The target was a bacterial transcriptional regulator.

Target sequence: MRLNKASLFALFAVLELASDPERQLSTGEIASKYGVSPHHLAKIMRDLVHEGLVQAVRGVGGGYRFSGNIQRTTLLDIIQMFENLESELDVPHGSPLDVPILAELKSIANEIDDLTKAVLDTITLETALKGARQRAEI

Starting minibinder sequence: SEEEIKQAQLLEDERRILRSLRVFHRHLRMNKGRLRIAEEAGDEEAARKARALIRQVKFNIAFAQAKLAEVRARRQ

All structures and effects on binding described here were computed rather than measured.

Trial 1 changed binder phenylalanine 24 to tyrosine and alanine 64 to isoleucine. Phe24, on the first helix, lay against target Leu115, Ala118, Val119 and Thr122, while Ala64, on the second, grazed Thr122. This binder was predicted to bind far more weakly than the starting design, which remained the running best. It could not be placed reliably on the target. A hydroxyl may have suited this largely nonpolar patch poorly, or isoleucine may have crowded it.

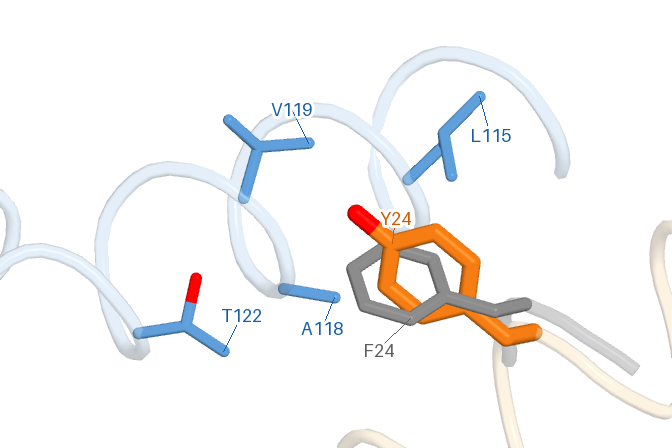
Phenylalanine 24 to tyrosine, with the old side chain in gray, the new one in orange, and target Leu115, Ala118, Val119 and Thr122 in blue. Only one of the repeated predictions is pictured each time, with dashes for its possible hydrogen bonds; the text goes by what most predictions agree on, which may be fewer bonds.

Trial 2 changed arginine 16 to tyrosine and phenylalanine 24 to methionine. Arg16, on the first helix, hydrogen-bonded to target Thr74 and formed salt bridges with Asp77 and Asp121; Phe24 covered the nonpolar patch. Compared with the running best, predicted binding was far weaker. No dependable binding mode emerged. Loss of the charge pairs, the phenyl ring or both could have been responsible.

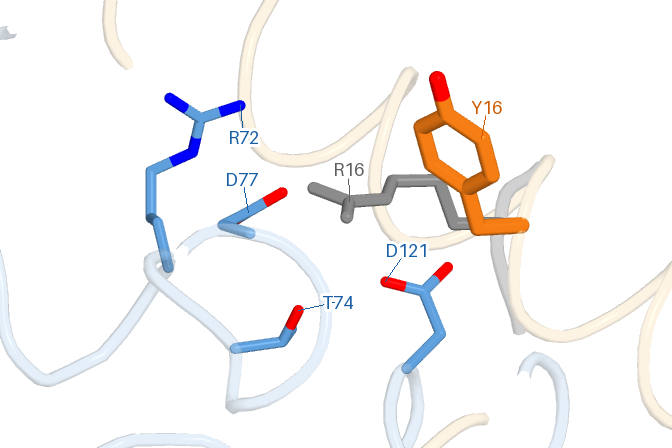
Arginine 16 to tyrosine, overlaid on the earlier design's pose, with target Arg72, Thr74, Asp77 and Asp121.

Trial 3 changed glutamine 9 to asparagine and aspartate 13 to glutamate. Both original residues, early in the first helix, rested against target Arg72, with Asp13 forming a salt bridge. The modelled effect was a much looser hold on the target. The binder's placement became uncertain. Because both changes preserved the functional group, side-chain length may have mattered at one or both positions.

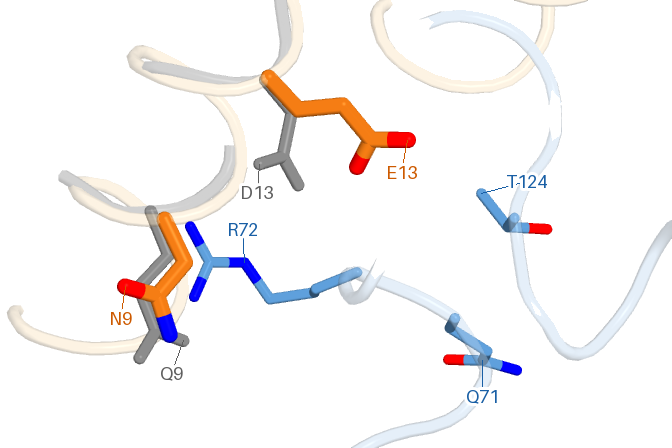
Glutamine 9 to asparagine and aspartate 13 to glutamate, overlaid on the earlier pose, with target Gln71, Arg72 and Thr124.

Trial 4 changed methionine 30 to arginine and lysine 49 to alanine. Met30, on the first helix, touched target Glu111, whereas Lys49, on the second, had no persistent target contact. Once these changes were introduced, the predicted interaction strengthened, and both were carried forward. Arg30 stayed against Glu111 and added a salt bridge, while Ala49 remained unengaged. The new charge pair was the likelier cause, although it was not tested alone.

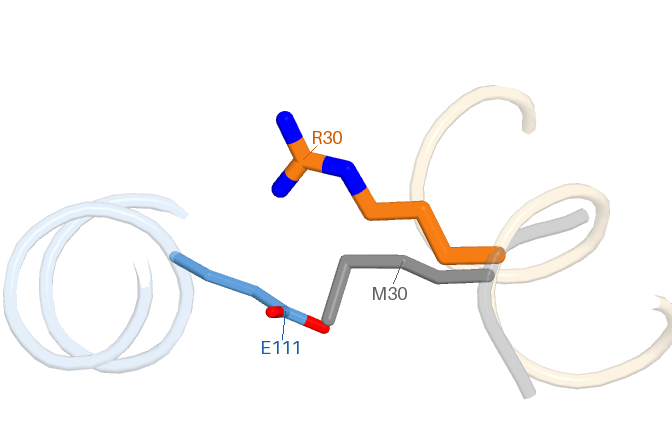
Methionine 30 to arginine, with target Glu111.

Trial 5 changed aspartate 13 to glutamine and arginine 16 to glutamine. Asp13 paired with target Arg72, and Arg16 with target Asp77 and Asp121. Against the running best, the changes were predicted to yield a far poorer binder. No reliable complex was obtained. Glutamine can form hydrogen bonds but lacks charge, suggesting that polarity alone was insufficient at one or both sites.

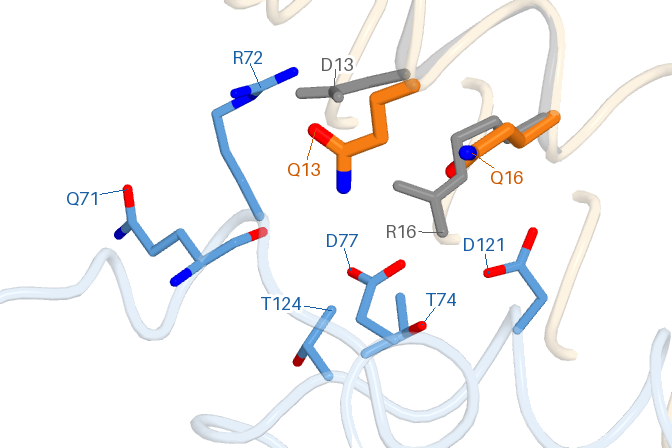
Aspartate 13 to glutamine and arginine 16 to glutamine, overlaid on the earlier pose, with target Arg72, Thr74, Asp77 and Asp121.

Trial 6 changed valine 23 to tryptophan and asparagine 60 to tryptophan. Val23, on the first helix, sat against target Asp114 and Ala118; Asn60, on the second, brushed Leu115 and Val119. This binder was expected to bind much more weakly than the running best. Trp23 contacted Asp114 but not Ala118, Trp60 met target Val119 and Ile123, and binder Arg26 lost its salt bridge to Asp114. One or both bulky rings may have disturbed the fit against the target helix.

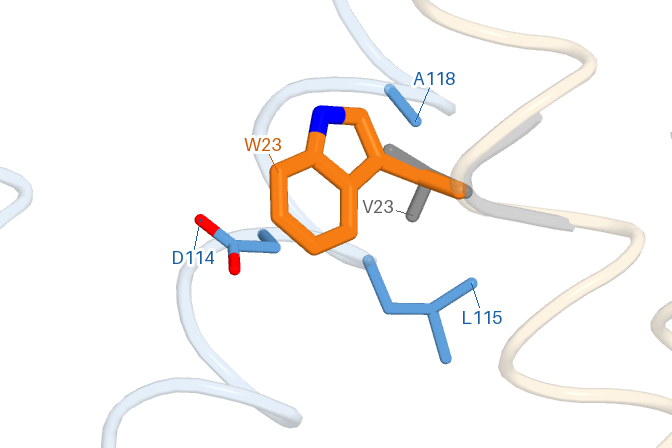
Valine 23 to tryptophan, with target Asp114, Leu115 and Ala118.

Trial 7 changed histidine 27 to tyrosine and asparagine 60 to tyrosine. His27, on the first helix, touched target Glu111 and Leu115 and hydrogen-bonded to Glu111, including its backbone. Asn60 scarcely reached Leu115 and Val119. Relative to the running best, computed binding was stronger, and both changes were kept. Tyr27 retained the packing without the hydrogen bonds, and Tyr60 settled onto Leu115 and Val119. Binder Arg30 lost its packing against Glu111 but kept the salt bridge. Fuller coverage of the nonpolar patch plausibly outweighed these losses, though neither tyrosine could be credited separately.

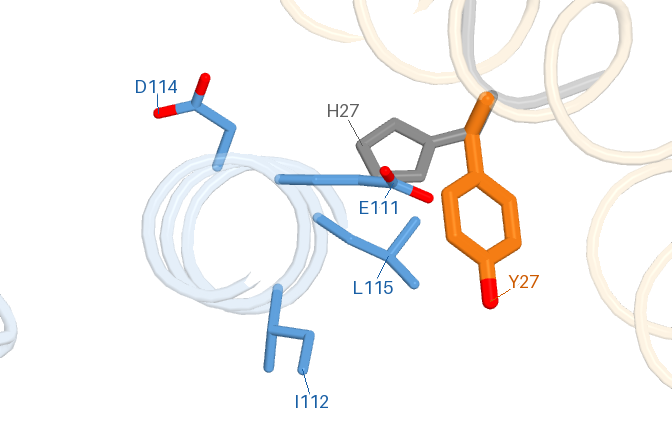
Histidine 27 to tyrosine, with target Glu111, Ile112, Asp114 and Leu115.

Trial 8 changed arginine 16 to tyrosine and tyrosine 27 to aspartate. Arg16 engaged target Thr74, Asp77 and Asp121, and Tyr27 lay across target Glu111 and Leu115. The predicted hold on the target became far looser. The binder had no well-defined placement. Tyrosine could not replace the salt bridges, and aspartate may also have been repelled by Glu111.

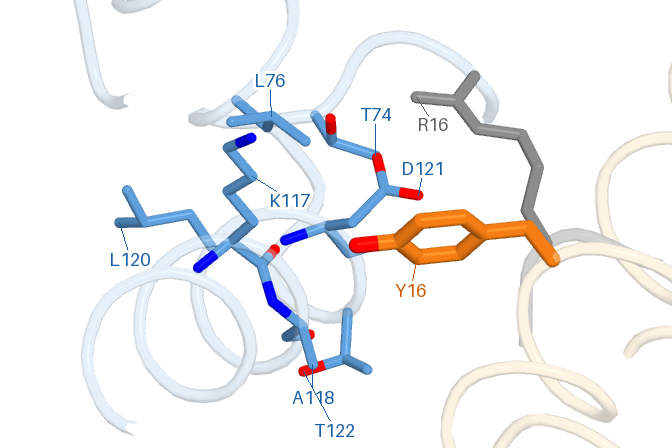
Arginine 16 to tyrosine, overlaid on the earlier pose, with target residues including Thr74, Lys117, Ala118 and Asp121.

Trial 9 changed glutamine 9 to glutamate and arginine 15 to glutamine. Gln9 touched target Arg72, while Arg15, also on the first helix, made no lasting target contact. With these changes introduced, the modelled interaction persisted at about the same strength, and neither was kept. Glu9 added a salt bridge to Arg72, and Gln15 stayed unengaged. The cost of stripping water from the charges may have offset their attraction.

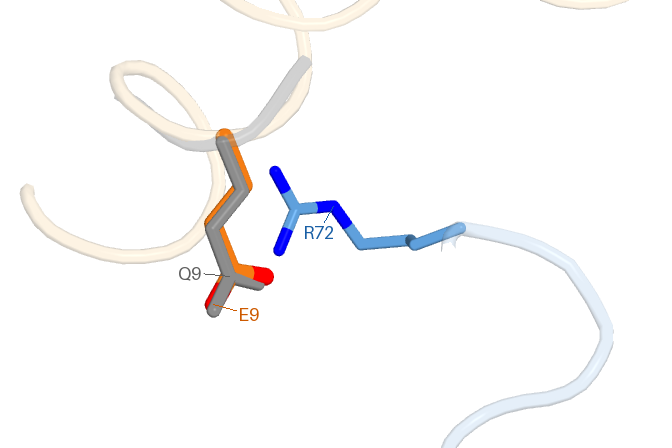
Glutamine 9 to glutamate, with target Arg72.

Trial 10 changed arginine 30 to histidine and tyrosine 60 to leucine. Arg30 paired with target Glu111, and Tyr60 covered target Leu115 and Val119. Against the running best, the result was predicted to be a poorer binder. His30 offered Glu111 a hydrogen bond in place of the salt bridge, and Leu60 reached only Val119. Lost charge, reduced nonpolar coverage or both probably contributed.

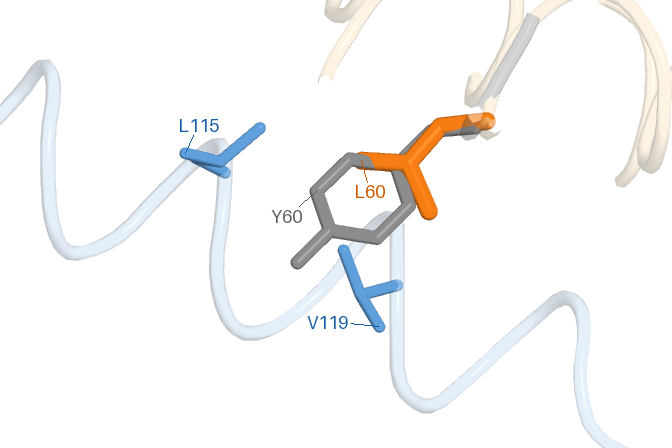
Tyrosine 60 to leucine, with target Leu115 and Val119.

Trial 11 changed arginine 15 to glutamine and, on the second helix, alanine 66 to phenylalanine. Neither original residue consistently touched the target. This binder was predicted to bind about as strongly as the running best and was not adopted. The new residues also stayed off the interface, which probably explained their tolerance. Binder Arg74 gained contact with target Gln71 without evident benefit.

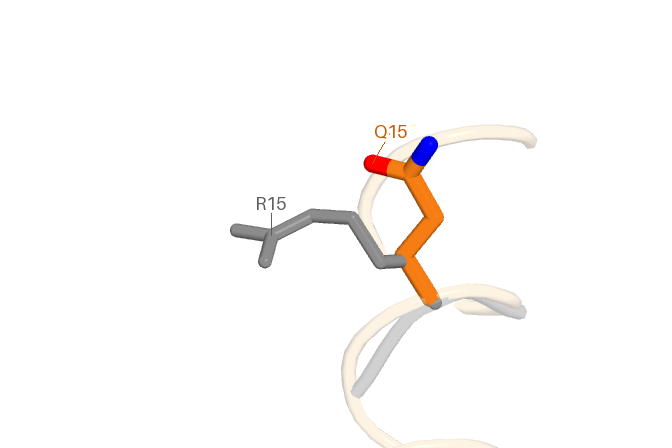
Arginine 15 to glutamine, with no target residue near enough to be drawn.

Trial 12 changed glutamine 9 to glutamate and lysine 67 to methionine. Gln9 rested on target Arg72, and Lys67, on the second helix, hydrogen-bonded to target Thr127. Predicted binding was roughly equivalent to that of the running best, which was retained. Glu9 again formed a salt bridge with Arg72, while Met67 only skimmed target Thr122 and Thr127. Binder Arg16 gained packing against target Asp121 but lost its bonds to Thr74 and Asp77. Gains and losses may have cancelled.

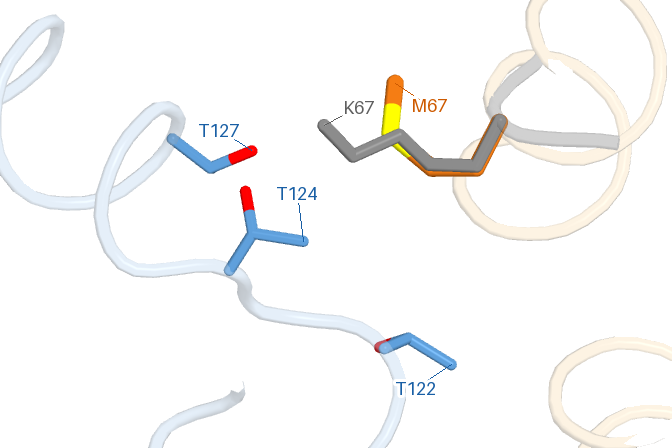
Lysine 67 to methionine, with target Thr122, Thr124 and Thr127.

Trial 13 changed arginine 16 to tryptophan and tyrosine 27 to phenylalanine. Arg16 bridged target Thr74, Asp77 and Asp121; Tyr27 contacted target Glu111 and Leu115. The computed effect was a far looser hold. No trustworthy arrangement of the chains was found. Since phenylalanine preserved the ring at position 27, removal of the arginine was the more plausible cause.

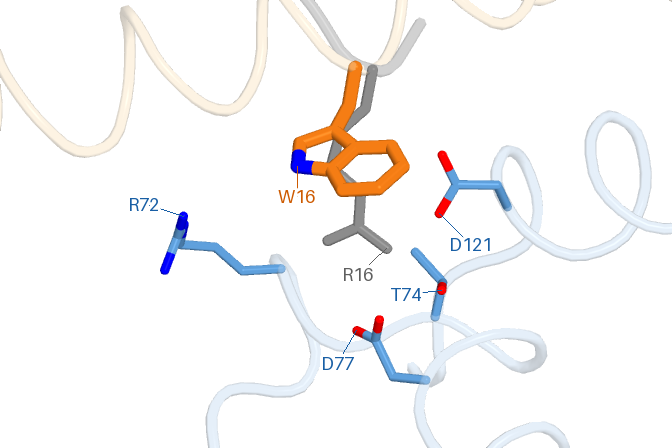
Arginine 16 to tryptophan, overlaid on the earlier pose, with target Arg72, Thr74, Asp77 and Asp121.

Trial 14 changed glutamine 7 to methionine and phenylalanine 63 to histidine. Gln7, on the first helix, lacked a regular target partner; Phe63, on the second, lay against target Thr122 and Thr127. Once both changes were made, predicted binding remained essentially unaltered, and neither was carried forward. Met7 stayed unengaged, and His63 touched Thr122 and hydrogen-bonded to its backbone. Binder Lys67 gained a hydrogen bond to target Thr124, but binder Glu70 approached target Glu126. The new bonds may have balanced this repulsion and the lost packing against Thr127.

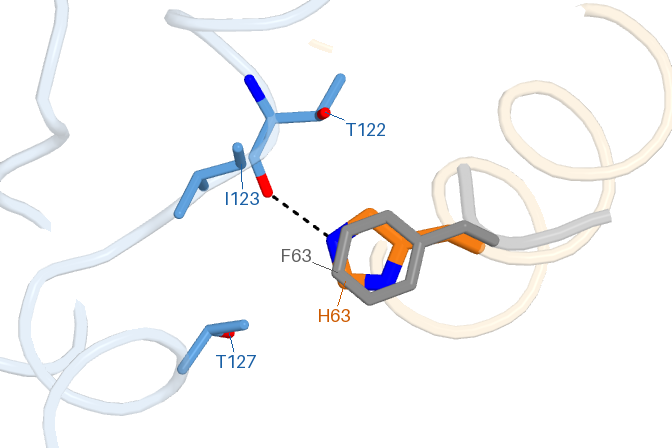
Phenylalanine 63 to histidine, with target Thr122, Ile123 and Thr127.

Trial 15 changed isoleucine 17 to leucine and arginine 30 to leucine, both on the first helix. Ile17 had no sustained target contact, and Arg30 paired with target Glu111. Against the running best, the changes were predicted to leave a poorer binder. Leu17 grazed target Thr122, and Leu30 touched Glu111 without a salt bridge. Together with the methionine and histidine results, this suggested a preference for positive charge at position 30.

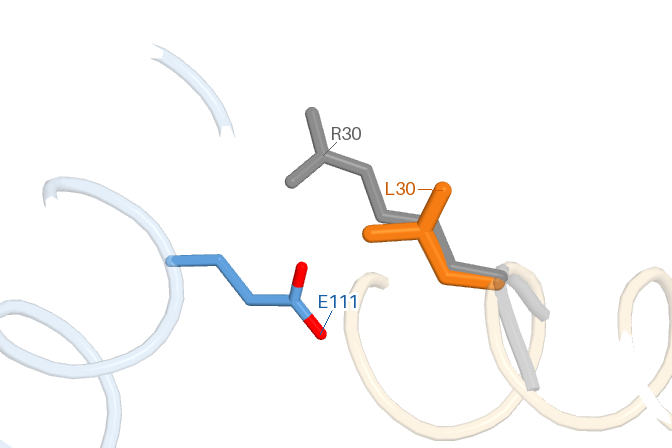
Arginine 30 to leucine, with target Glu111.

Trial 16 changed glutamate 12 to glutamine and arginine 16 to glycine. Glu12, on the first helix, lightly touched target Arg72, while Arg16 engaged target Thr74, Asp77 and Asp121. This binder was predicted to bind far more weakly than the running best. Gln12 still brushed Arg72, and Gly16 made only marginal contact with Asp121. Loss of the arginine's polar network was the likely cause, and glycine may also have destabilized the helix.

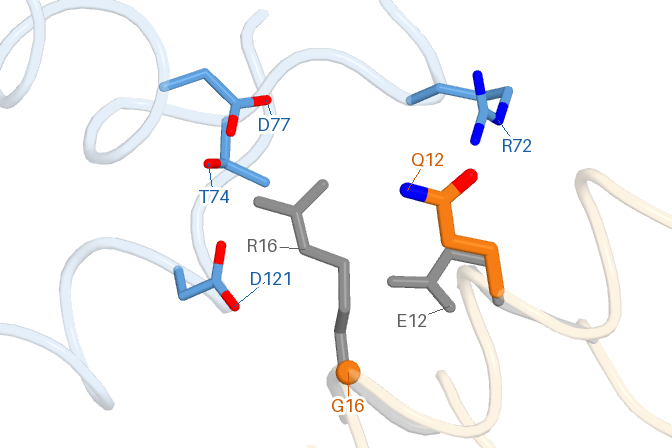
Arginine 16 to glycine and glutamate 12 to glutamine, with target Arg72, Thr74, Asp77 and Asp121.

The best design overall came from trial 7 and combined histidine 27 to tyrosine, methionine 30 to arginine, lysine 49 to alanine and asparagine 60 to tyrosine. Its interface was modelled with confidence, and it was predicted to bind far better than the starting design.

Final sequence: SEEEIKQAQLLEDERRILRSLRVFHRYLRRNKGRLRIAEEAGDEEAARAARALIRQVKFYIAFAQAKLAEVRARRQ

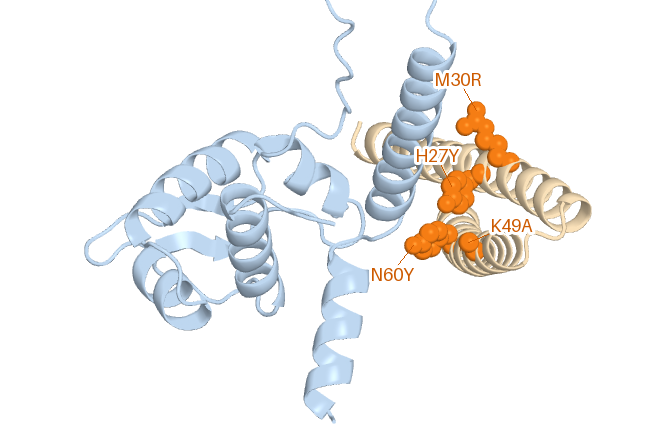
The final complex, with the target in pale blue, the binder in pale orange, and side chains differing from the start as orange spheres.

The predictions favored a nonpolar center flanked by complementary charges. Centrally, the binder's aromatic Phe24, Tyr27 and Tyr60 covered the target patch around Leu115 and Val119. The smaller Val23 and Ser20 fitted against target Ala118, with the serine hydrogen-bonding to its backbone. On one flank, binder Arg16 paired with target Asp77 and Asp121, while binder Asp13 and Gln9 met target Arg72. On the other, binder Arg30 and Arg34 paired with target Glu111. Binder Phe63 and Lys67 contacted target threonines but tolerated histidine and methionine, respectively.

Because changes were always paired, preferences at single positions remained inferences. The predictions argued most consistently against replacing Arg16, since every variant lacking it fared far worse. They also disfavored designs that removed the charge at position 30, altered Asp13 or Phe24, placed an acid at position 27, or put tryptophan at both 23 and 60.